Engineer: The target is a DUF6907 domain-containing protein from Streptomyces, possibly just one domain of it, and the binder is a 64-residue minibinder.

Target sequence: MSTPRTITIPTADHGDVQVTEPDWCTADHTGEAYREDIEHTGAETHLVVFTACHGPVRTLPIGFLWRPFSPTNNQIMATLLMADDWHELDPAALTRAADSLTGHATTLRVYARQLNELQAHGGENQ

Starting design: MTESERRYAEIIREKMIAFLRRGIAEDRPSVRVAVQNPDNPGADMAQFRFPRSQWPAALAAAEQ

Structure prediction before any mutation:
Amino acid sequence: MSTPRTITIPTADHGDVQVTEPDWCTADHTGEAYREDIEHTGAETHLVVFTACHGPVRTLPIGFLWRPFSPTNNQIMATLLMADDWHELDPAALTRAADSLTGHATTLRVYARQLNELQAHGGENQ
Amino acid sequence: MTESERRYAEIIREKMIAFLRRGIAEDRPSVRVAVQNPDNPGADMAQFRFPRSQWPAALAAAEQ
């Protein structure tokens, strides 16, 4: 069913360039880029953490990124916003990030149990 | 424009400058800026994307 689309993108240095548009790409490709910097980006998914003050807070957006004409990396990558910057991750790096996040989720549950104990003993019967 | 909207616009401007300068310093192929609205962090995240060819104009506009 999905046939790759070919689109034409104006570039700052190579005129109009024909580019294969992957079906996951949501970029509109407006604004000129150097040909080697043409990139495809996909829809992003976020982690949502519910908080008392602000309700849901969205963080850690992740999506796909591909620069088909890049001389340094023309592979499809994940891009993740973390620590006030975007990180490009290959499948192995993304798996390691997932393992780290899973470990941190375990830590949060340990803190939740400890917090329950602290709240149960705080303030009522010394 | 509300005070909350002015504050968010100022945060966006400051972050855009910082990200563009970082992209220049590191010679990145593009700069992506994501700015969460501290008053509406569950729904309101502005995102911008600038290829290298657009950095001078984007930086000049943000620094106005």
């Amino acid at each position: 069913m999905s046939t790759p689309r070919t689109i034409t993108i104006p570039t700052a240095d190579h005129g109009d360039v024909q580019v294969t548009e992957p079906d996951w790409c949501t970029a509109d490709h407006t604004g000129e880029a150097y040909r080697e910097d043409i990139e495809h980006t996909g829809a992003e998914t976020h982690l949502v953490v519910f908080t008392a003050c602000h309700g849901p807070v969205r963080t850690l957006p992740i999506g796909f990124l591909w620069r088909p004409f890049s001389p340094t990396n023309n592979q499809i990558m994940a891009t993740l916003l973390m620590a006030d910057d975007w990180h490009e991750l290959d499948p192995a790096a993304l798996t390691r990030a997932a393992d780290s996040l899973t470990g941190h989720a375990t830590t949060l549950r340990v803190y939740a149990r400890q917090l329950n104990e602290l709240q149960a003993h705080g303030g009522e019967n010394q | 424009m509300t005070e909350s909207e002015r504050r968010y616009a100022e945060i966006i401007r400051e972050k855009m400058i910082a990200f563009l300068r970082r992209g220049i310093a590191e010679d990145r192929p593009s700069v992506r800026v994501a700015v969460q609205n501290p008053d509406n962090p569950g729904a309101d995240m502005a995102q911008f994307r600038f290829p290298r060819s657009q950095w001078p104009a984007a930086l000049a506009a943000a620094e106005q």

How does the starting design sit?

Analyst: All structures and outcomes here are predictions, with no experiment behind them. The binder's first helix and following loop bring Lys15, Phe19, Arg22 and Arg28 to target Asp84 and Asp85. From its strands, Arg32 pairs with target Glu44 and lies against Trp86, while Arg49 pairs with target Glu39. Binder loop residues Pro41 and Gly42 follow the target backbone from Pro56 to Arg58, and Arg52, in the second helix, meets target Glu36 and Asp37.

Engineer: What does Gly42Asp + Phe48Gln do to the binder?

Analyst: It ranks better and becomes the current lead. Asp42 gives up a backbone hydrogen bond to target Pro56 but forms a salt bridge with target Arg58, as does binder Asp44. Position 48, in the second strand, has no steady target contact either way. This step alone cannot divide the credit.

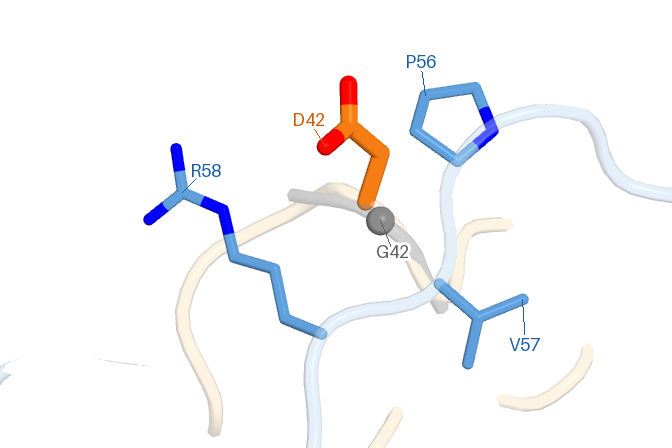
Gly42Asp beside target Pro56, Val57 and Arg58, with the old residue gray, the new one orange and the target blue. Only one of the repeated predictions is pictured each time, with dashes for its possible hydrogen bonds; the text counts only contacts that most of the models share.

Engineer: And Lys15Glu + Arg49Phe?

Analyst: It scores far below the current lead, and the binder cannot be placed reliably. Lys15 pairs with target Asp84 in the lead, and Arg49 with target Glu32 and Glu39. Stripping positive charge from these acidic patches is a likely cause.

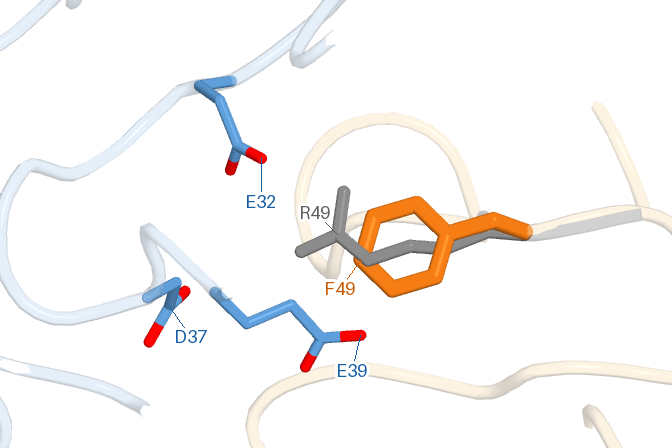
Arg49Phe overlaid on the earlier pose, near target Glu32, Asp37 and Glu39.

Engineer: What about Phe19His?

Analyst: The predicted effect is negative. Histidine hydrogen-bonds to the backbone of target Asp84, but binder Arg22 loses its own bond to that backbone and its packing against target Asp85. The phenyl ring may help position this neighboring arginine.

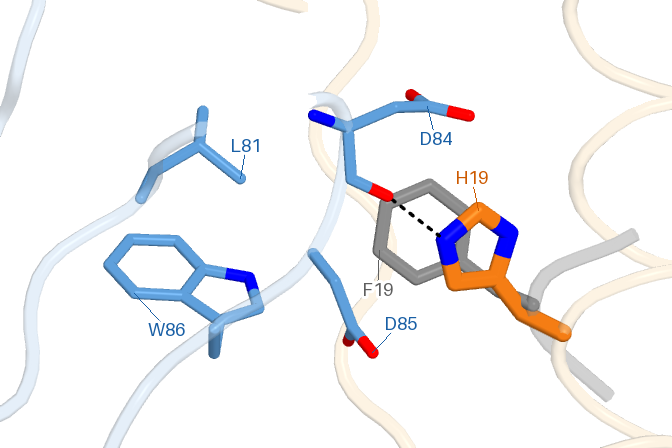
Phe19His with target Leu81, Asp84, Asp85 and Trp86.

Engineer: How does Pro29Tyr fare?

Analyst: It ranks far worse, with no dependable placement on the target. Pro29 sits in the loop before the first strand, against target Asp37 and Arg67. Proline restricts the backbone, so it may hold a shape that tyrosine cannot.

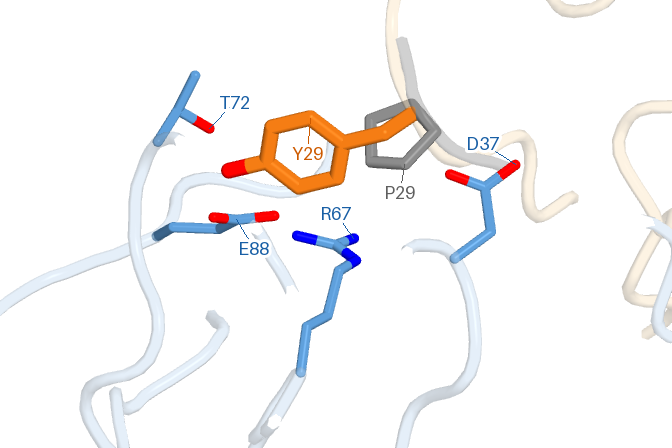
Pro29Tyr overlaid on the earlier pose, near target Asp37, Arg67 and Thr72.

Engineer: Suppose the step is Lys15Ile + Gln47Asn.

Analyst: That scores below the current lead. Ile15 loses the salt bridge to target Asp84, and the shorter Asn47, in the second strand, hardly reaches target Glu44, which glutamine hydrogen-bonds. Either loss could be responsible.

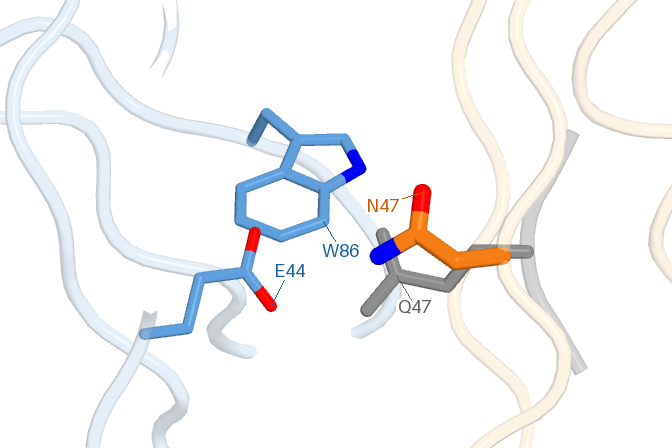
Gln47Asn with target Glu44 and Trp86.

Engineer: What comes of Pro29Glu + Arg49Ile?

Analyst: The predicted effect is strongly negative, and the binder's position becomes uncertain. Glu29 would put an acid near target Asp37, while Ile49 cannot pair with target Glu32 or Glu39. Both plausibly suit this acidic surface poorly.

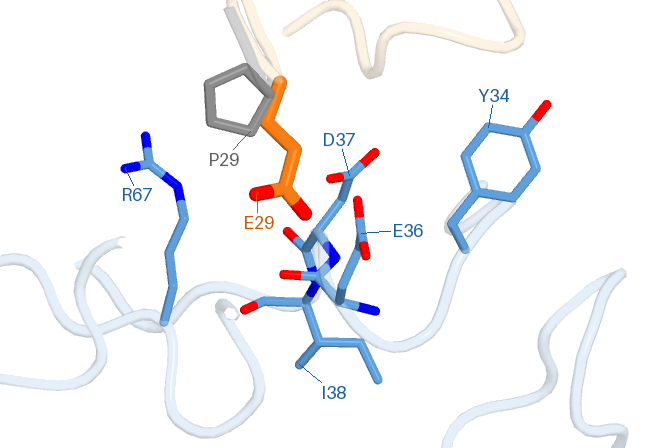
Pro29Glu overlaid on the earlier pose, near target Glu36, Asp37 and Arg67.

Engineer: And Ala34Glu, in the first strand?

Analyst: It ranks worse. Alanine nestles against target Leu81 and Trp86. Glutamate gains a hydrogen bond to target His46 but lies close to target Glu44, and binder Pro41 loses its hold on target His54, Val57 and Arg58. Extra bulk and charge repulsion probably outweigh the new bond.

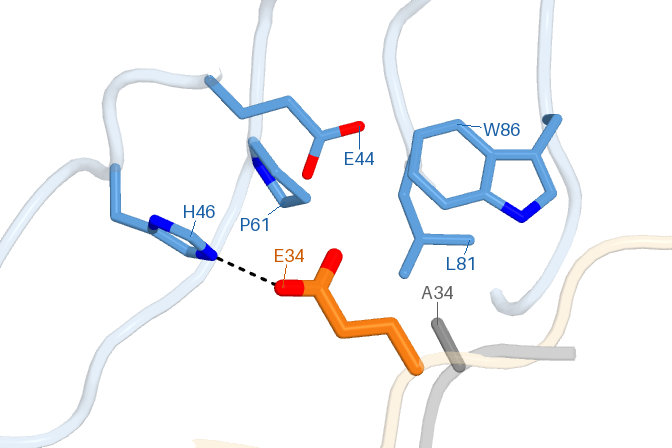
Ala34Glu among target Glu44, His46, Pro61, Leu81 and Trp86.

Engineer: What if Asp42Gly restores the original loop residue?

Analyst: It scores above the current lead and replaces it. Position 42 loses its salt bridge to target Arg58 but regains the backbone bond to target Pro56, which glycine's flexibility may favor. Binder Asp44 still pairs with that arginine. Only Phe48Gln now differs from the start, so that swap helps by itself, though no direct contact explains why.

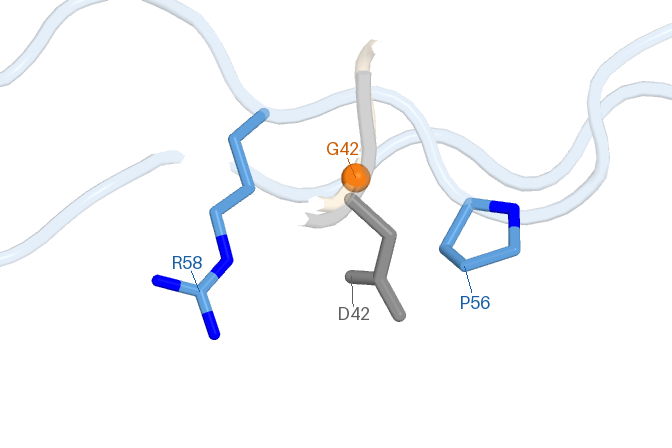
Asp42Gly with target Pro56 and Arg58.

Engineer: How do Pro29Tyr + Arg49Ile behave together?

Analyst: They rank far worse. Tyr29 spreads across target Glu36, Asp37, Arg67 and Pro71 and hydrogen-bonds to target Thr72, but Ile49 only grazes target Glu39, with the salt bridges gone. The added contacts apparently cannot replace what proline and arginine provide.

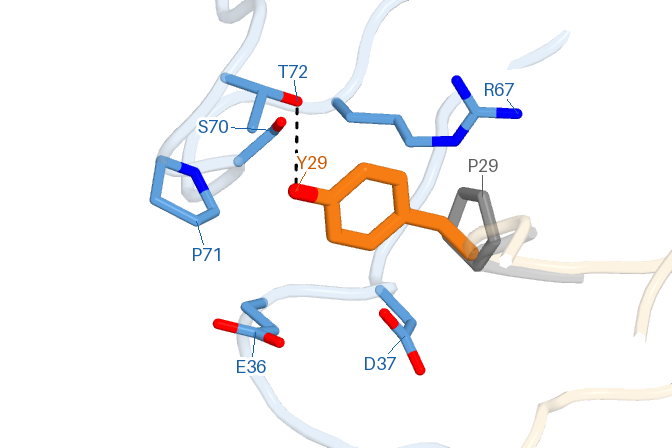
Pro29Tyr among target Glu36, Asp37, Arg67, Pro71 and Thr72.

Engineer: What does Pro51Ala do?

Analyst: The predicted effect is neutral, so the swap is not kept. At this second-strand position, alanine rests against target Gly31 just as proline does, suggesting that the ring is dispensable here.

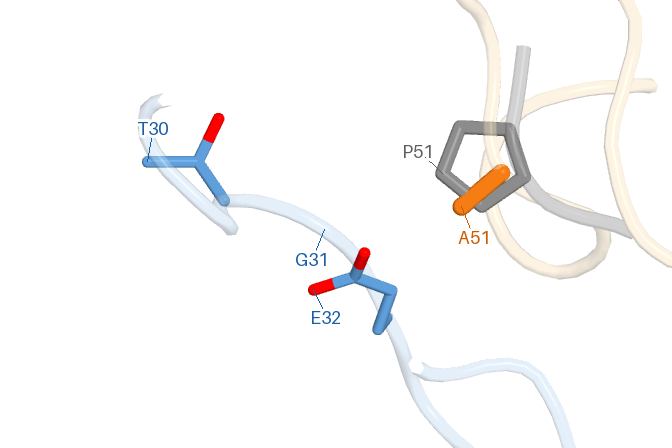
Pro51Ala beside target Thr30, Gly31 and Glu32.

Engineer: And Phe19Met + Arg22Lys?

Analyst: It ranks about level with the current lead, which stays. Met19 only brushes target Asp84 and Asp85, while Lys22 keeps the salt bridge to the latter. Binder Lys15 picks up a hydrogen bond to the Asp84 backbone, perhaps compensating for the one lost with Arg22.

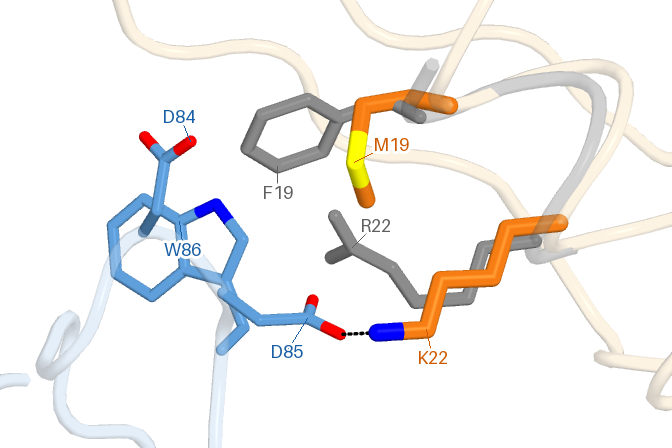
Phe19Met + Arg22Lys with target Asp84, Asp85 and Trp86.

Engineer: What about Phe19Asp?

Analyst: It scores far below the current lead. Asp19 makes no lasting target contact, and binder Arg22 again loses its bond to the backbone of target Asp84. Repulsion from target Asp84 and Asp85 may explain why an acid fares worse here than histidine.

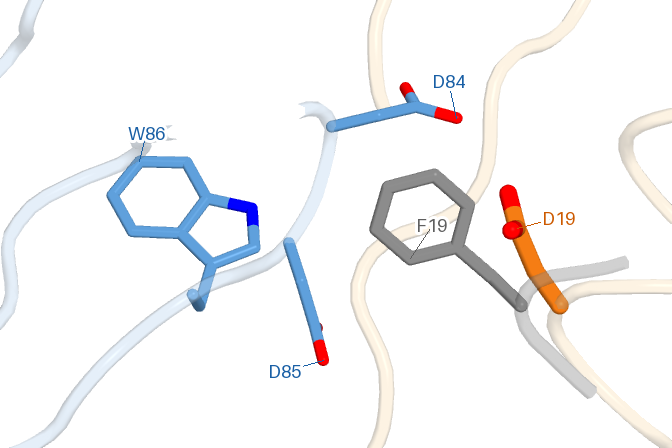
Phe19Asp with target Asp84, Asp85 and Trp86.

Engineer: How does Pro41Ile compare?

Analyst: It ranks much worse. Isoleucine still lies against target His54 and Val57, but the backbone bonds from binder position 41 to target Arg58 and from Gly42 to target Pro56 disappear. Proline seems to shape the loop for backbone pairing, which hydrophobic contact alone does not secure.

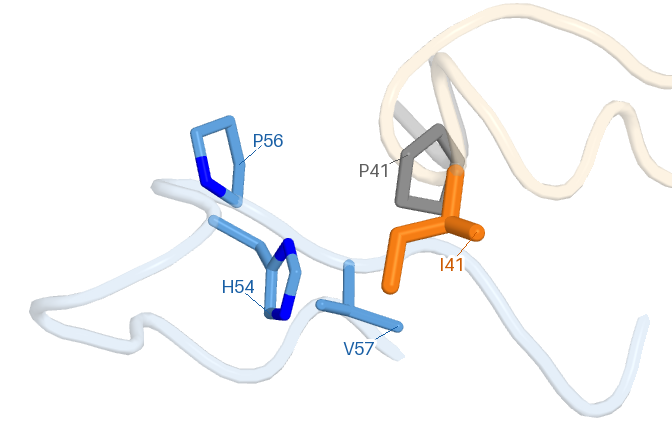
Pro41Ile beside target His54, Pro56 and Val57.

Engineer: And the swap Arg52Gln?

Analyst: Its predicted effect is negative. Arginine forms salt bridges with target Glu36 and Asp37, whereas the shorter, neutral glutamine scarcely meets Asp37. Binder Arg49 also loses its pairing with target Glu32. This patch appears to favor a long, positive side chain.

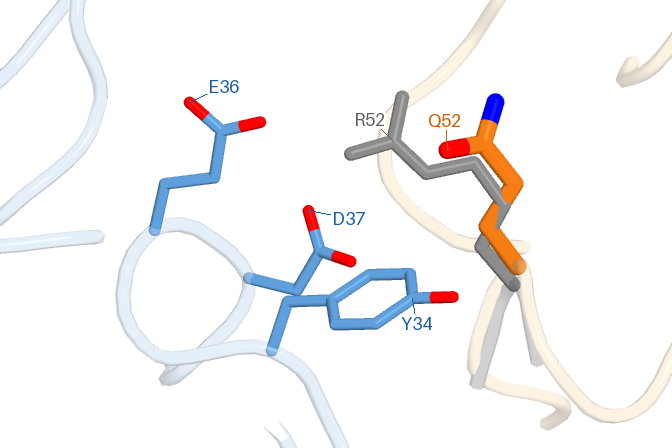
Arg52Gln with target Tyr34, Glu36 and Asp37.

Engineer: What happens with Trp55His + Ala61Glu?

Analyst: The pair ranks better and is carried forward as the current lead. Both positions lie in the second helix, without steady target contact before or after. An effect on the binder's own fold is possible, but the contacts offer no explanation, and neither swap can be credited alone.

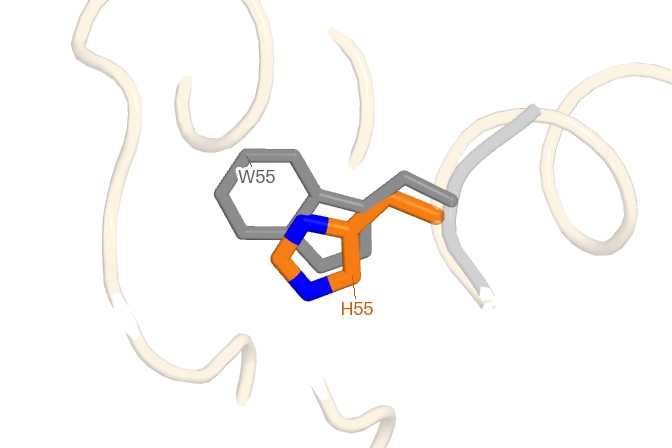
Trp55His, with no target residue close enough to be drawn.

Engineer: How about Arg32Tyr + Gln36Glu, in the first strand?

Analyst: That step scores far below the current lead. Tyr32 retains the packing and backbone bond with target Trp86 but loses the salt bridge to target Glu44 and the hydrogen bond to Thr79. Binder Glu36 lacks glutamine's bond to the backbone of target Arg58, and binder Pro41, Gly42 and Asp44 lose their polar links to that stretch. The disruption seems to spread into the loop, though either swap could drive it.

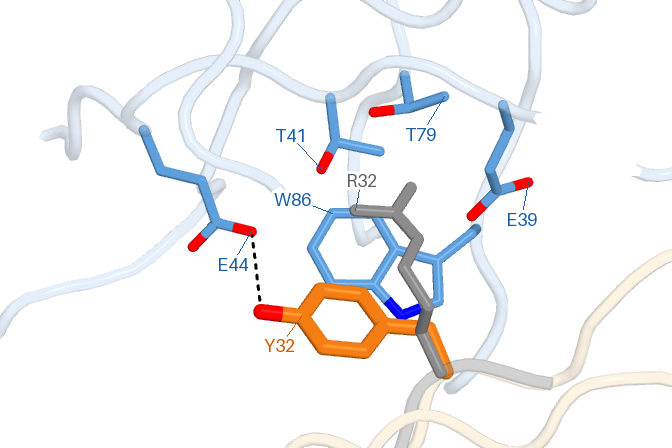
Arg32Tyr among target Glu39, Thr41, Glu44, Thr79 and Trp86.

Engineer: And Phe19Ile + Pro41Asn?

Analyst: The predicted effect is large and negative, with no trustworthy arrangement of the complex. The swaps remove the ring lying against target Asp84 and Asp85 and the proline beside target His54 and Val57. Given Pro41Ile, a change in loop shape is plausible, but Ile19 may contribute too.

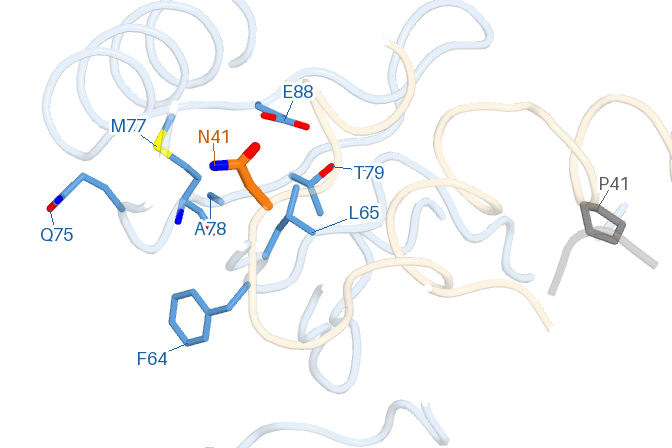
Pro41Asn overlaid on the earlier pose, with target Phe64, Leu65, Met77 and Thr79 among the residues drawn.

Engineer: What does Asp44Glu + Gln47Arg give?

Analyst: It ranks far worse, leaving the binder without a reliable position. In the current lead, binder Asp44 pairs with target Arg58, and binder Gln47 hydrogen-bonds to target Glu44. Both replacements have suitable charges on paper, so their added length may be the problem, though there are no dependable contacts to confirm it.

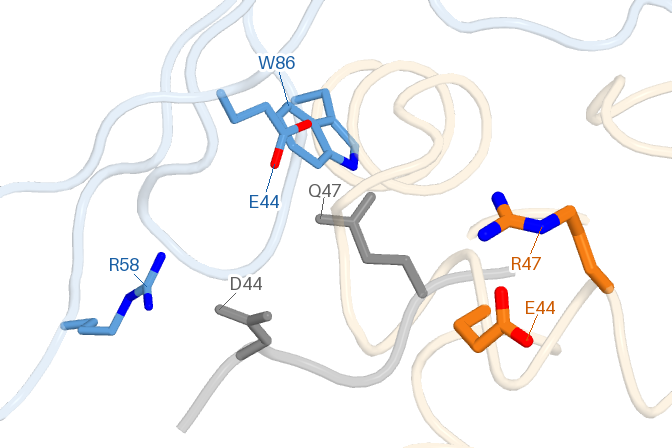
Asp44Glu + Gln47Arg overlaid on the earlier pose, near target Glu44, Arg58 and Trp86.

Engineer: Which design is best overall?

Analyst: The one carrying Phe48Gln + Trp55His + Ala61Glu. It ranks far better than the start and has a confidently predicted interface, although none of the changed residues steadily touches the target.

Final design: MTESERRYAEIIREKMIAFLRRGIAEDRPSVRVAVQNPDNPGADMAQQRFPRSQHPAALAEAEQ

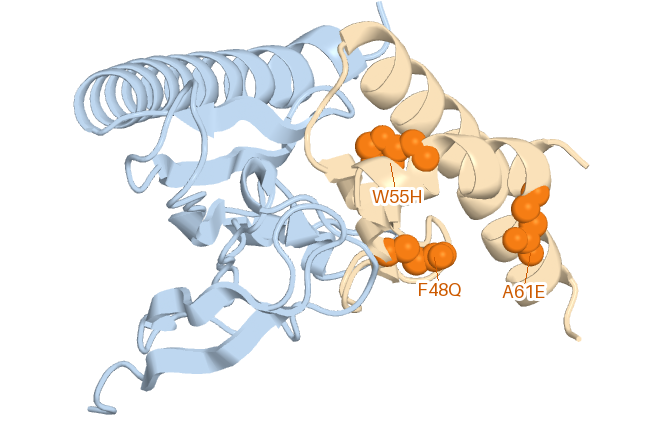
The whole final complex, with the target pale blue, the binder pale orange and side chains that differ from the start as orange spheres.

Engineer: So what does this target want from a binder?

Analyst: The predictions favor positive side chains facing its acidic patches: binder Lys15, Arg22 and Arg28 at target Asp84 and Asp85, Arg32 at target Glu44, Arg49 at target Glu39, and Arg52 at target Glu36 and Asp37. Of these, only Arg52 is tested alone, and lysine appears tolerable at 22 alongside Met19.

They also favor binder Pro29, and Pro41 with Gly42 for backbone pairing along target Pro56 to Arg58. Binder position 34 suits a small nonpolar residue, and position 19 a larger one such as phenylalanine. Binder Gln36, Asp44 and Gln47 supply polar links that look worth keeping, on the evidence of paired swaps.

The predictions disfavor acids at binder positions 19 and 34, histidine at 19, replacing either loop proline, and trading salt bridges for hydrophobic bulk. The lasting gains come from keeping those interface residues and changing positions away from the target.